# Changing an antibody Fv's interface with a HigB toxin

The starting design was an antibody Fv set against a HigB family toxin from a Hymenobacter type II toxin-antitoxin system. Its light chain (LC) lay across the toxin's N-terminal strand and neighbouring helices, while its heavy chain (HC) reached the adjoining loops.

Target: MVIIKLQPLRDFIAAYPDARASLSQWITTVEQADWGTPNELKSVYPNASLVANDRVVFNISGNRYRLVVLIIYRVRTVFIRFIGPHSAYDQLDVATV

Starting Fv: VH: DVQLKQSGPGLVQPSQSLSITCTVSGFSLTKARVHWVRQSPGKGLEWLGVIFRGGQAFYNAAFISRLTISKDNSKSQVFFKMNSLQANDTGIYYCGRDHRSFTVDYWGQGTSVTVSS VL: DIQMTQTTSSLSASLGDRVTISCRASQDLLGLLNWYQQKPDGTVKLLIYYANKLQSGVPSRFSGSGSGTDYSLTISNLEQEDIATYFCQQRDYYELTFGGGTKLEIK

Predicted structure:
């Protein structure tokens, strides 16, 4: 998979340095993956939430942070839609962000 | 063994079109992306575009109006067509395989292109 | 836009030397940096991917290091076949962005 716009992750790590280790692991796993379907993703991240409009929600640094992505499986591309603390995530409409 | 073999004319007249065919072996075009990169005297390596496994292509904004990348999976061929060539389009044109993460692990031999005036 | 800078455009060294080629980015690459070798005949091959991972079939005298904005390619025990131009590369959106290259010559 290719994470198409890395700037949101750079900005988040600058603001939340404790996220660097878990985000680096997530980036490495995703960039090396070749998921053509949501089921292939779930085999690696069984706790990821599949949401409407091809959104996927990951837990980062345990329960501290939520990462919302849009995945276009046919082109193996991942878009960062949101990253933030759990409390900010609770204010989102995940399907439209 | 992964190979990318390039064919196409080396000499092009101004305002004509350049067509290069990249024929691949040792892998399927349904399992990889193919990039196009050129090298000109003074500009170094310049990315031109990419075609994805599913047939979608993305282009350098400077070339999008005159560049088309397409493929035929059953023939293991990627097609590069650039219109309206000028003298500053002289250089070596490469195709390259990207099977993961925008890393070009195998390159074609290059096609030397001269735009004579 | 992420700019890639190889400040050394040409480098001369002796056989058996240890050579280091530098690459600097305008932004944090998150370790997503590759190194390529272009031989004088125009042949290009991948040496290092993800900053420090050695491509299959590449001699172990090649190694990569660095993080953030600063990366290096090291060639230990320089050999005659290592005469080439070396490029770093990163991805910005769907586009490959290359450094200007470092030409290595042997005395």
């Amino acid at each position: 998979m290719v994470i198409i716009k890395l700037q949101p992750l750079r900005d988040f790590i600058a603001a939340y340095p404790d996220a660097r280790a878990s985000l680096s692991q997530w980036i490495t796993t995703v960039e090396q993956a070749d998921w053509g379907t949501p089921n292939e993703l779930k085999s690696v991240y069984p706790n990821a939430s599949l949401v409407a409009n091809d959104r996927v929600v990951f837990n980062i640094s345990g329960n501290r942070y939520r990462l919302v992505v849009l995945i276009i499986y046919r082109v193996r591309t991942v878009f960062i839609r949101f990253i933030g603390p759990h409390s900010a995530y609770d204010q989102l409409d995940v399907a439209t962000v | 063994d992964v190979q990318l073999k390039q064919s196409g004319p080396g000499l092009v007249q101004p305002s004509q079109s350049l067509s290069i065919t990249c024929t691949v072996s040792g892998f399927s075009l349904t399992k990889a992306r193919v990039h196009w990169v050129r090298q000109s005297p003074g500009k170094g390596l310049e990315w031109l575009g990419v075609i994805f496994r599913g047939g979608q292509a993305f282009y350098n904004a400077a070339f999008i109006s005159r560049l088309t990348i397409s493929k035929d999976n059953s023939k293991s061929q990627v097609f590069f067509k650039m219109n309206s060539l000028q003298a500053n389009d002289t250089g070596i044109y490469y195709c390259g395989r990207d099977h993961r993460s925008f890393t070009v692990d195998y390159w074609g031999q290059g096609t030397s292109v001269t735009v004579s005036s | 836009d992420i700019q890639m800078t190889q400040t050394t455009s040409s480098l001369s060294a002796s056989l058996g030397d240890r050579v280091t080629i530098s690459c600097r980015a305008s932004q944090d690459l998150l370790g997503l940096l590759n190194w390529y070798q272009q031989k004088p005949d125009g042949t290009v091959k991948l040496l290092i991917y993800y900053a420090n991972k050695l491509q299959s079939g590449v001699p172990s005298r090649f190694s990569g290091s660095g993080s953030g904005t600063d990366y290096s390619l090291t060639i230990s025990n320089l050999e005659q076949e290592d005469i080439a131009t070396y490029f770093c590369q990163q991805r910005d959106y769907y586009e490959l962005t290359f450094g200007g290259g470092t030409k290595l010559e042997i005395k």

Nothing here was measured; every structure and effect is a prediction. Numbering is sequential along each chain, and residues without an HC or LC label belong to the target.

## Trial 1: HC Phe52Leu, HC Ser101Asn, LC Arg91Pro

HC Phe52Leu, HC Ser101Asn and LC Arg91Pro greatly reduced predicted binding relative to the parent, meaning the best design so far. HC Phe52 had touched Val75, and HC Ser101 had hydrogen-bonded to Glu31. LC Arg91 had salt-bridged Glu31 and bonded to the Ile3 backbone, neither of which proline can do. The variant could not be placed reliably, leaving the cause uncertain.

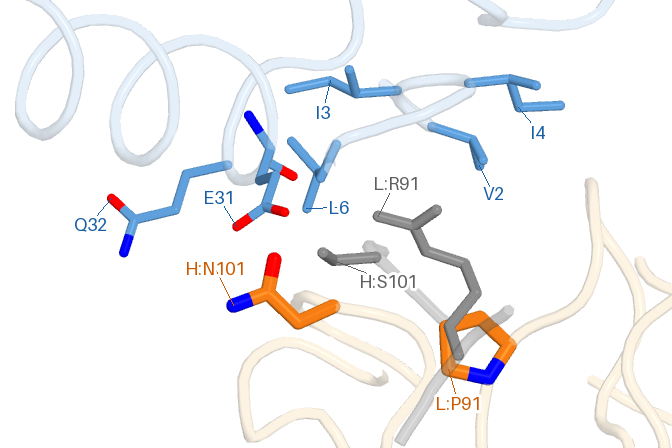
LC Arg91Pro and HC Ser101Asn near Ile3 and Glu31, with old side chains gray, new ones orange and target residues blue. These views use one predicted model apiece and draw its polar contacts as dashes; a bond that most other predictions lack is treated as absent in the text.

## Trial 2: LC Tyr94Phe

LC Tyr94Phe left predicted binding essentially unchanged, and the parent stayed. The ring kept its contact with Ile4 but lost Thr77, suggesting that the hydroxyl mattered little.

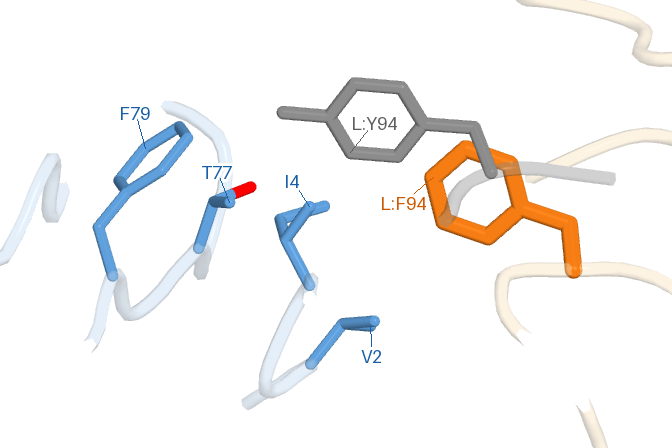
LC Tyr94Phe beside Ile4 and Thr77.

## Trial 3: LC Arg91Val, LC Tyr94Leu

With LC Arg91Val and LC Tyr94Leu, the design came out far behind in the prediction. No dependable pose emerged. Valine cannot pair with Glu31, a plausible cause, although replacing the ring against Ile4 may also have hurt.

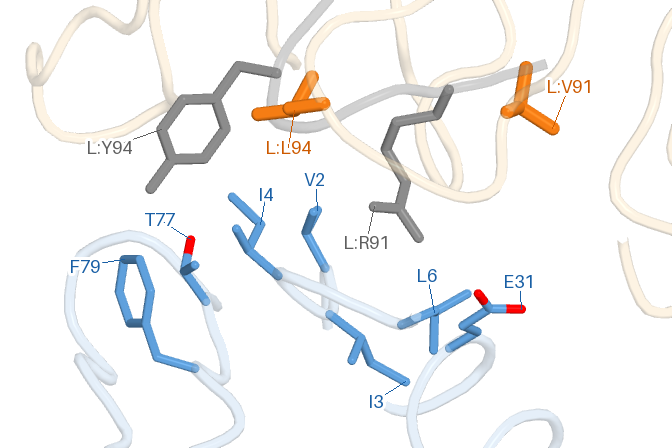
LC Arg91Val and LC Tyr94Leu near Ile4, Glu31 and Thr77.

## Trial 4: HC Arg53Tyr, HC Ser101Gly

HC Arg53Tyr and HC Ser101Gly improved predicted binding, and both were kept. HC Arg53 had salt-bridged Asp34 while lying against the like-charged Arg76. Tyrosine gave up the bridge but kept the Arg76 contact, probably relieving repulsion. HC Gly101 bonded to Glu31 backbone to backbone, replacing serine's hydrogen bond. Either change could explain the gain.

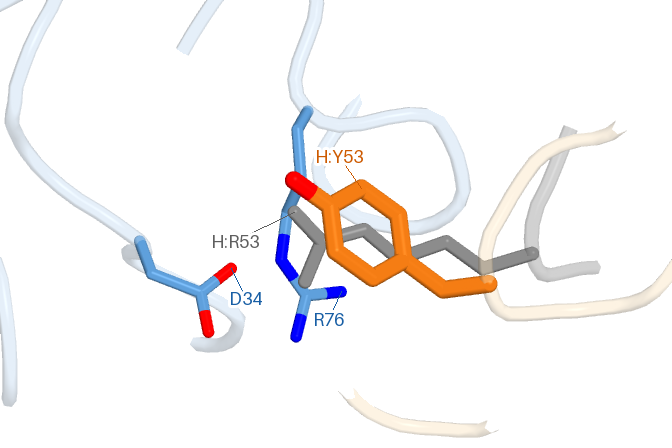
HC Arg53Tyr beside Asp34 and Arg76.

## Trial 5: HC Tyr53Phe, LC Asp28Trp

HC Tyr53Phe with LC Asp28Trp sharply reduced predicted binding. LC Asp28 had contacted Arg10 and salt-bridged Arg20, a basic patch that bulky, neutral tryptophan presumably suited poorly. Without a trustworthy pose, the hydroxyl lost from HC Tyr53 also remained a suspect.

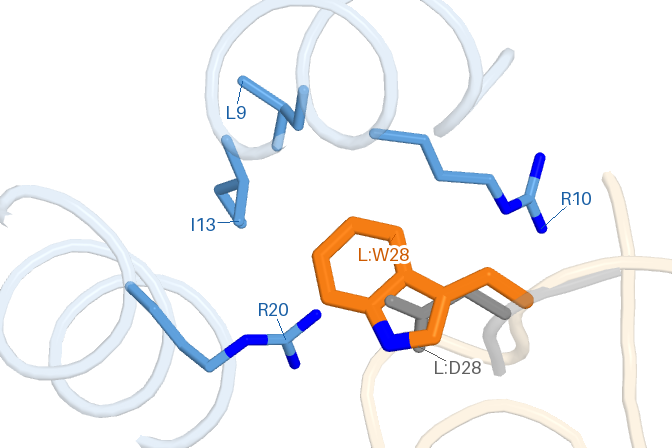
LC Asp28Trp laid onto the parent's pose, near Arg10 and Arg20.

## Trial 6: HC Arg33Leu, HC Gly101Arg, LC Tyr93Gly

The combination of HC Arg33Leu, HC Gly101Arg and LC Tyr93Gly came out behind in the prediction. HC Leu33 lost a faint contact with Val2, HC Arg101 lacked glycine's backbone bond to Glu31, and LC Gly93 only grazed Ile4 and Lys5, where tyrosine had rested. Any of these losses could have contributed.

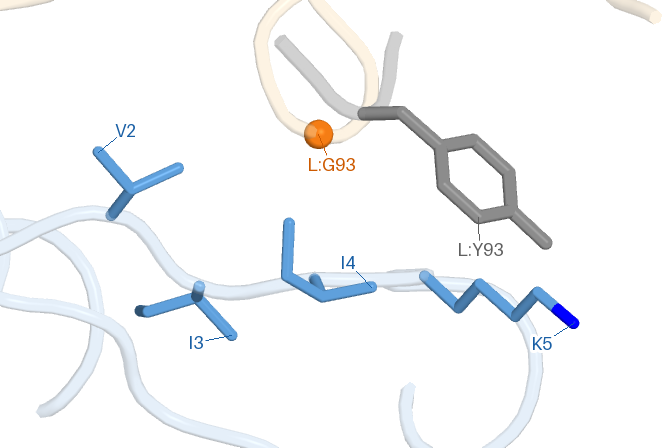
LC Tyr93Gly beside Ile4 and Lys5.

## Trial 7: HC Gly54Glu

After HC Gly54Glu, predicted binding was about the same, and the change was dropped. Glycine had made no lasting contact, and glutamate merely brushed Arg74 without forming a salt bridge.

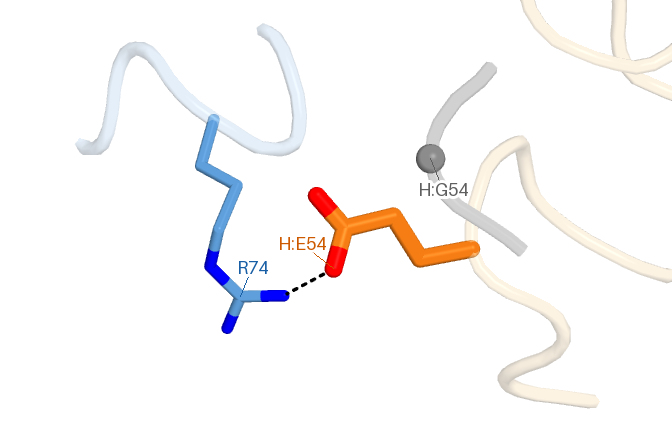
HC Gly54Glu near Arg74.

## Trial 8: HC Phe52Gly, HC Asp98Ala

HC Phe52Gly plus HC Asp98Ala came out ahead in the prediction and became the parent. The ring's contact with Val75 disappeared, and HC position 98 had no stable target contact before or after. However, HC Arg33 now lay against Val2 and hydrogen-bonded to the Val75 backbone. Removing bulk or a competing negative charge may have freed that arginine.

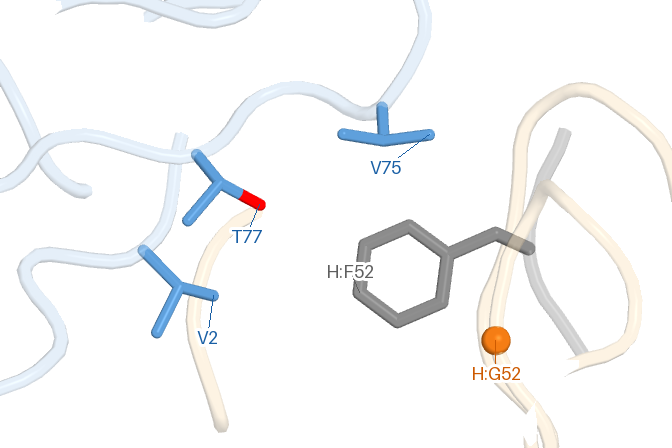
HC Phe52Gly near Val2, Val75 and Thr77.

## Trial 9: LC Tyr93Asp

LC Tyr93Asp improved predicted binding and was carried forward. Tyrosine had rested on Ile4 and Lys5, hydrogen-bonding to the latter. Aspartate kept the packing and bonded to the backbone of Lys5 and Leu6. A helix begins there, so exposed backbone NH groups probably welcomed a short carboxylate.

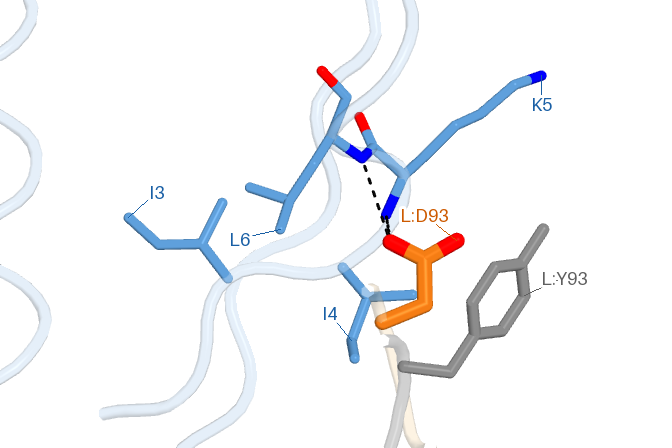
LC Tyr93Asp beside Ile4, Lys5 and Leu6.

## Trial 10: LC Tyr50Lys, LC Arg91Leu

LC Tyr50Lys and LC Arg91Leu put the design far behind in the prediction. LC Lys50 hydrogen-bonded to Gln32 but lost tyrosine's contacts with Glu31. LC Leu91 gave up Val2, the Ile3 backbone and the Glu31 salt bridge. New polar contacts elsewhere apparently could not compensate.

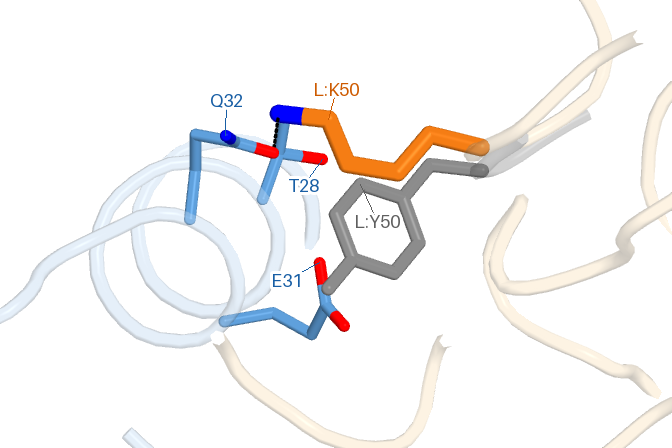
LC Tyr50Lys beside Thr28, Glu31 and Gln32.

## Trial 11: HC Gln56Glu

HC Gln56Glu came out level in the prediction and was not kept. Glutamate reached Val75, whereas glutamine had no consistent contact in this parent. A charged side chain against valine presumably offered little.

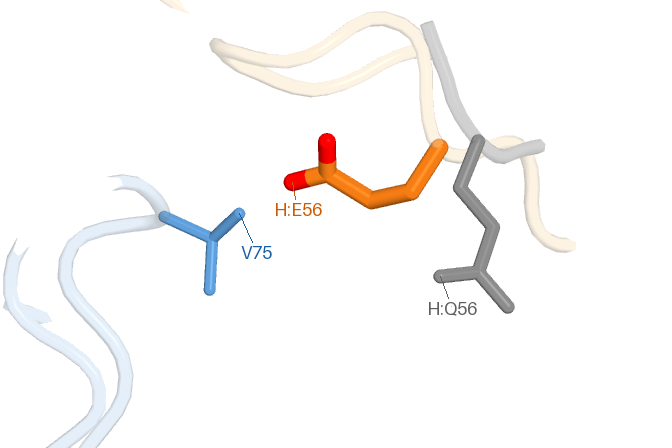
HC Gln56Glu beside Val75.

## Trial 12: HC Arg33Leu, LC Asp28Glu, LC Asp92Leu

With HC Arg33Leu, LC Asp28Glu and LC Asp92Leu, predicted binding was greatly reduced. LC Glu28 preserved the Arg20 salt bridge, though it no longer packed against Arg10. HC Leu33 still touched Val2 but lost the bonds to the Val75 and Arg76 backbone. LC Leu92 traded an Arg10 salt bridge for packing on Leu6 and Arg10. Hydrophobic contact seemed a poor substitute for these polar interactions.

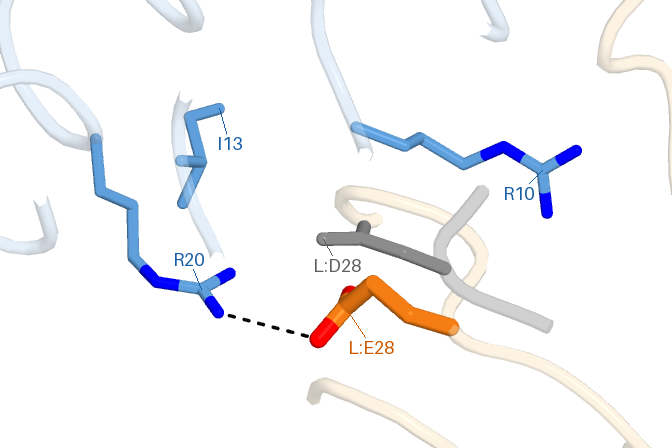
LC Asp28Glu near Arg10, Ile13 and Arg20.

## Trial 13: LC Asp28Arg, LC Asp92Leu, LC Tyr94Asn

LC Asp28Arg, LC Asp92Leu and LC Tyr94Asn together fell far behind in the prediction. The salt bridges to Arg10 and Arg20 vanished, LC Arg28 put positive charge near Arg20, and LC Asn94 scarcely reached Ile4. Charge mismatch was a likely contributor.

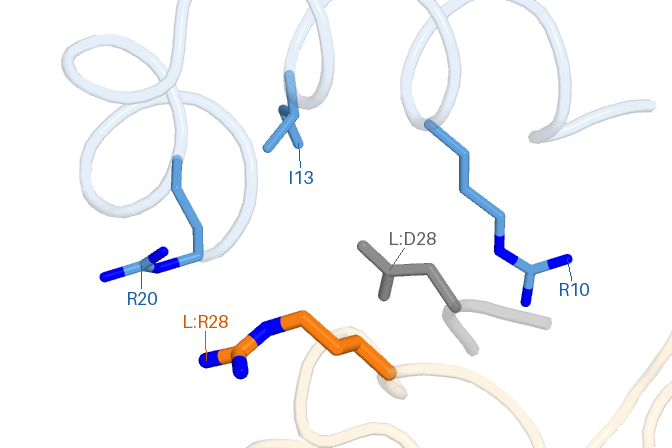
LC Asp28Arg near Arg10, Ile13 and Arg20.

## Trial 14: HC Gln56Glu, HC Arg100Thr, LC Gly31Ile

HC Gln56Glu, HC Arg100Thr and LC Gly31Ile improved predicted binding, giving a new parent. LC Ile31 covered Ser24 and Thr28, helix surface that glycine had not engaged. HC Thr100 stayed against Gln32 but lost arginine's bond to its backbone. HC Glu56 again touched Val75. Since that change had been neutral alone, the gain probably involved the added helix packing, the threonine, or both.

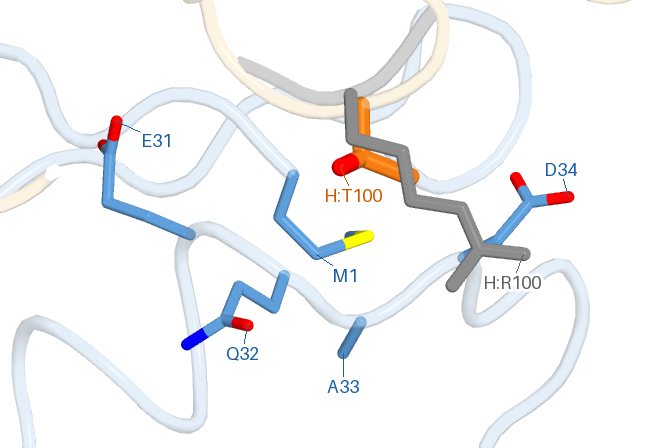
HC Arg100Thr near Glu31, Gln32 and Asp34.

## Trial 15: HC Thr100Asp, LC Tyr94Ala

HC Thr100Asp with LC Tyr94Ala strongly reduced predicted binding. HC Asp100 lost the Gln32 contact and skimmed Glu31, where like charges may have repelled. LC Ala94 hardly reached Ile4, which tyrosine had covered. The two effects could not be separated.

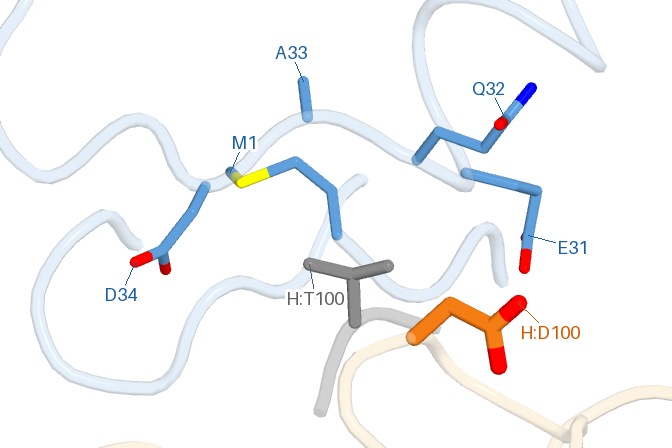
HC Thr100Asp near Glu31, Gln32 and Asp34.

## The resulting design

The trial 14 design was the best overall, far ahead of the start in the prediction and with a confidently modelled interface. Its HC carried Phe52Gly, Arg53Tyr, Gln56Glu, Asp98Ala, Arg100Thr and Ser101Gly, and its LC carried Gly31Ile and Tyr93Asp.

Final Fv: VH: DVQLKQSGPGLVQPSQSLSITCTVSGFSLTKARVHWVRQSPGKGLEWLGVIGYGGEAFYNAAFISRLTISKDNSKSQVFFKMNSLQANDTGIYYCGRAHTGFTVDYWGQGTSVTVSS VL: DIQMTQTTSSLSASLGDRVTISCRASQDLLILLNWYQQKPDGTVKLLIYYANKLQSGVPSRFSGSGSGTDYSLTISNLEQEDIATYFCQQRDDYELTFGGGTKLEIK

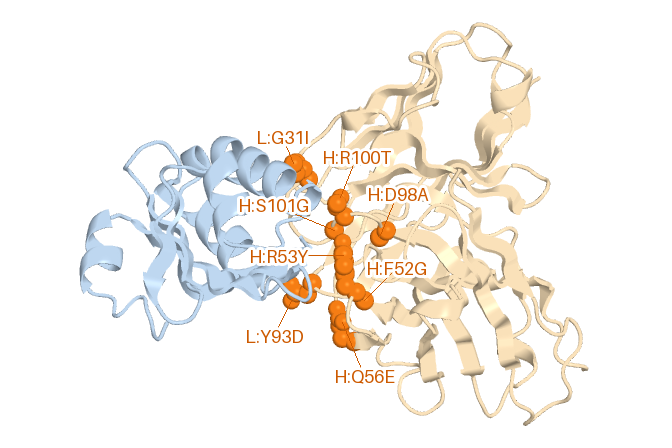
The final complex, with the target pale blue, the binder pale orange and side chains that differ from the start as orange spheres.

## What this target wants

The predictions favored matched charges: acidic residues at LC 28 and LC 92 facing Arg20 and Arg10, and LC Arg91 facing Glu31. They also favored hydrogen bonds to exposed target backbone, through LC Asp93, HC Arg33 and HC Gly101. Only LC Tyr93Asp improved the prediction as a lone change, so the other preferences are inferred from combinations.

Around these polar contacts, the favored design placed aliphatic side chains at LC 30 to 32 against the helices, with aromatic rings at LC 50 on Glu31 and Gln32, LC 94 on Ile4, and HC 53 on Arg76.

The predictions argued against replacing LC Arg91, HC Arg33 or the LC acids with hydrophobic residues, dropping the ring at LC 94, and placing like charges beside Arg20 or Glu31.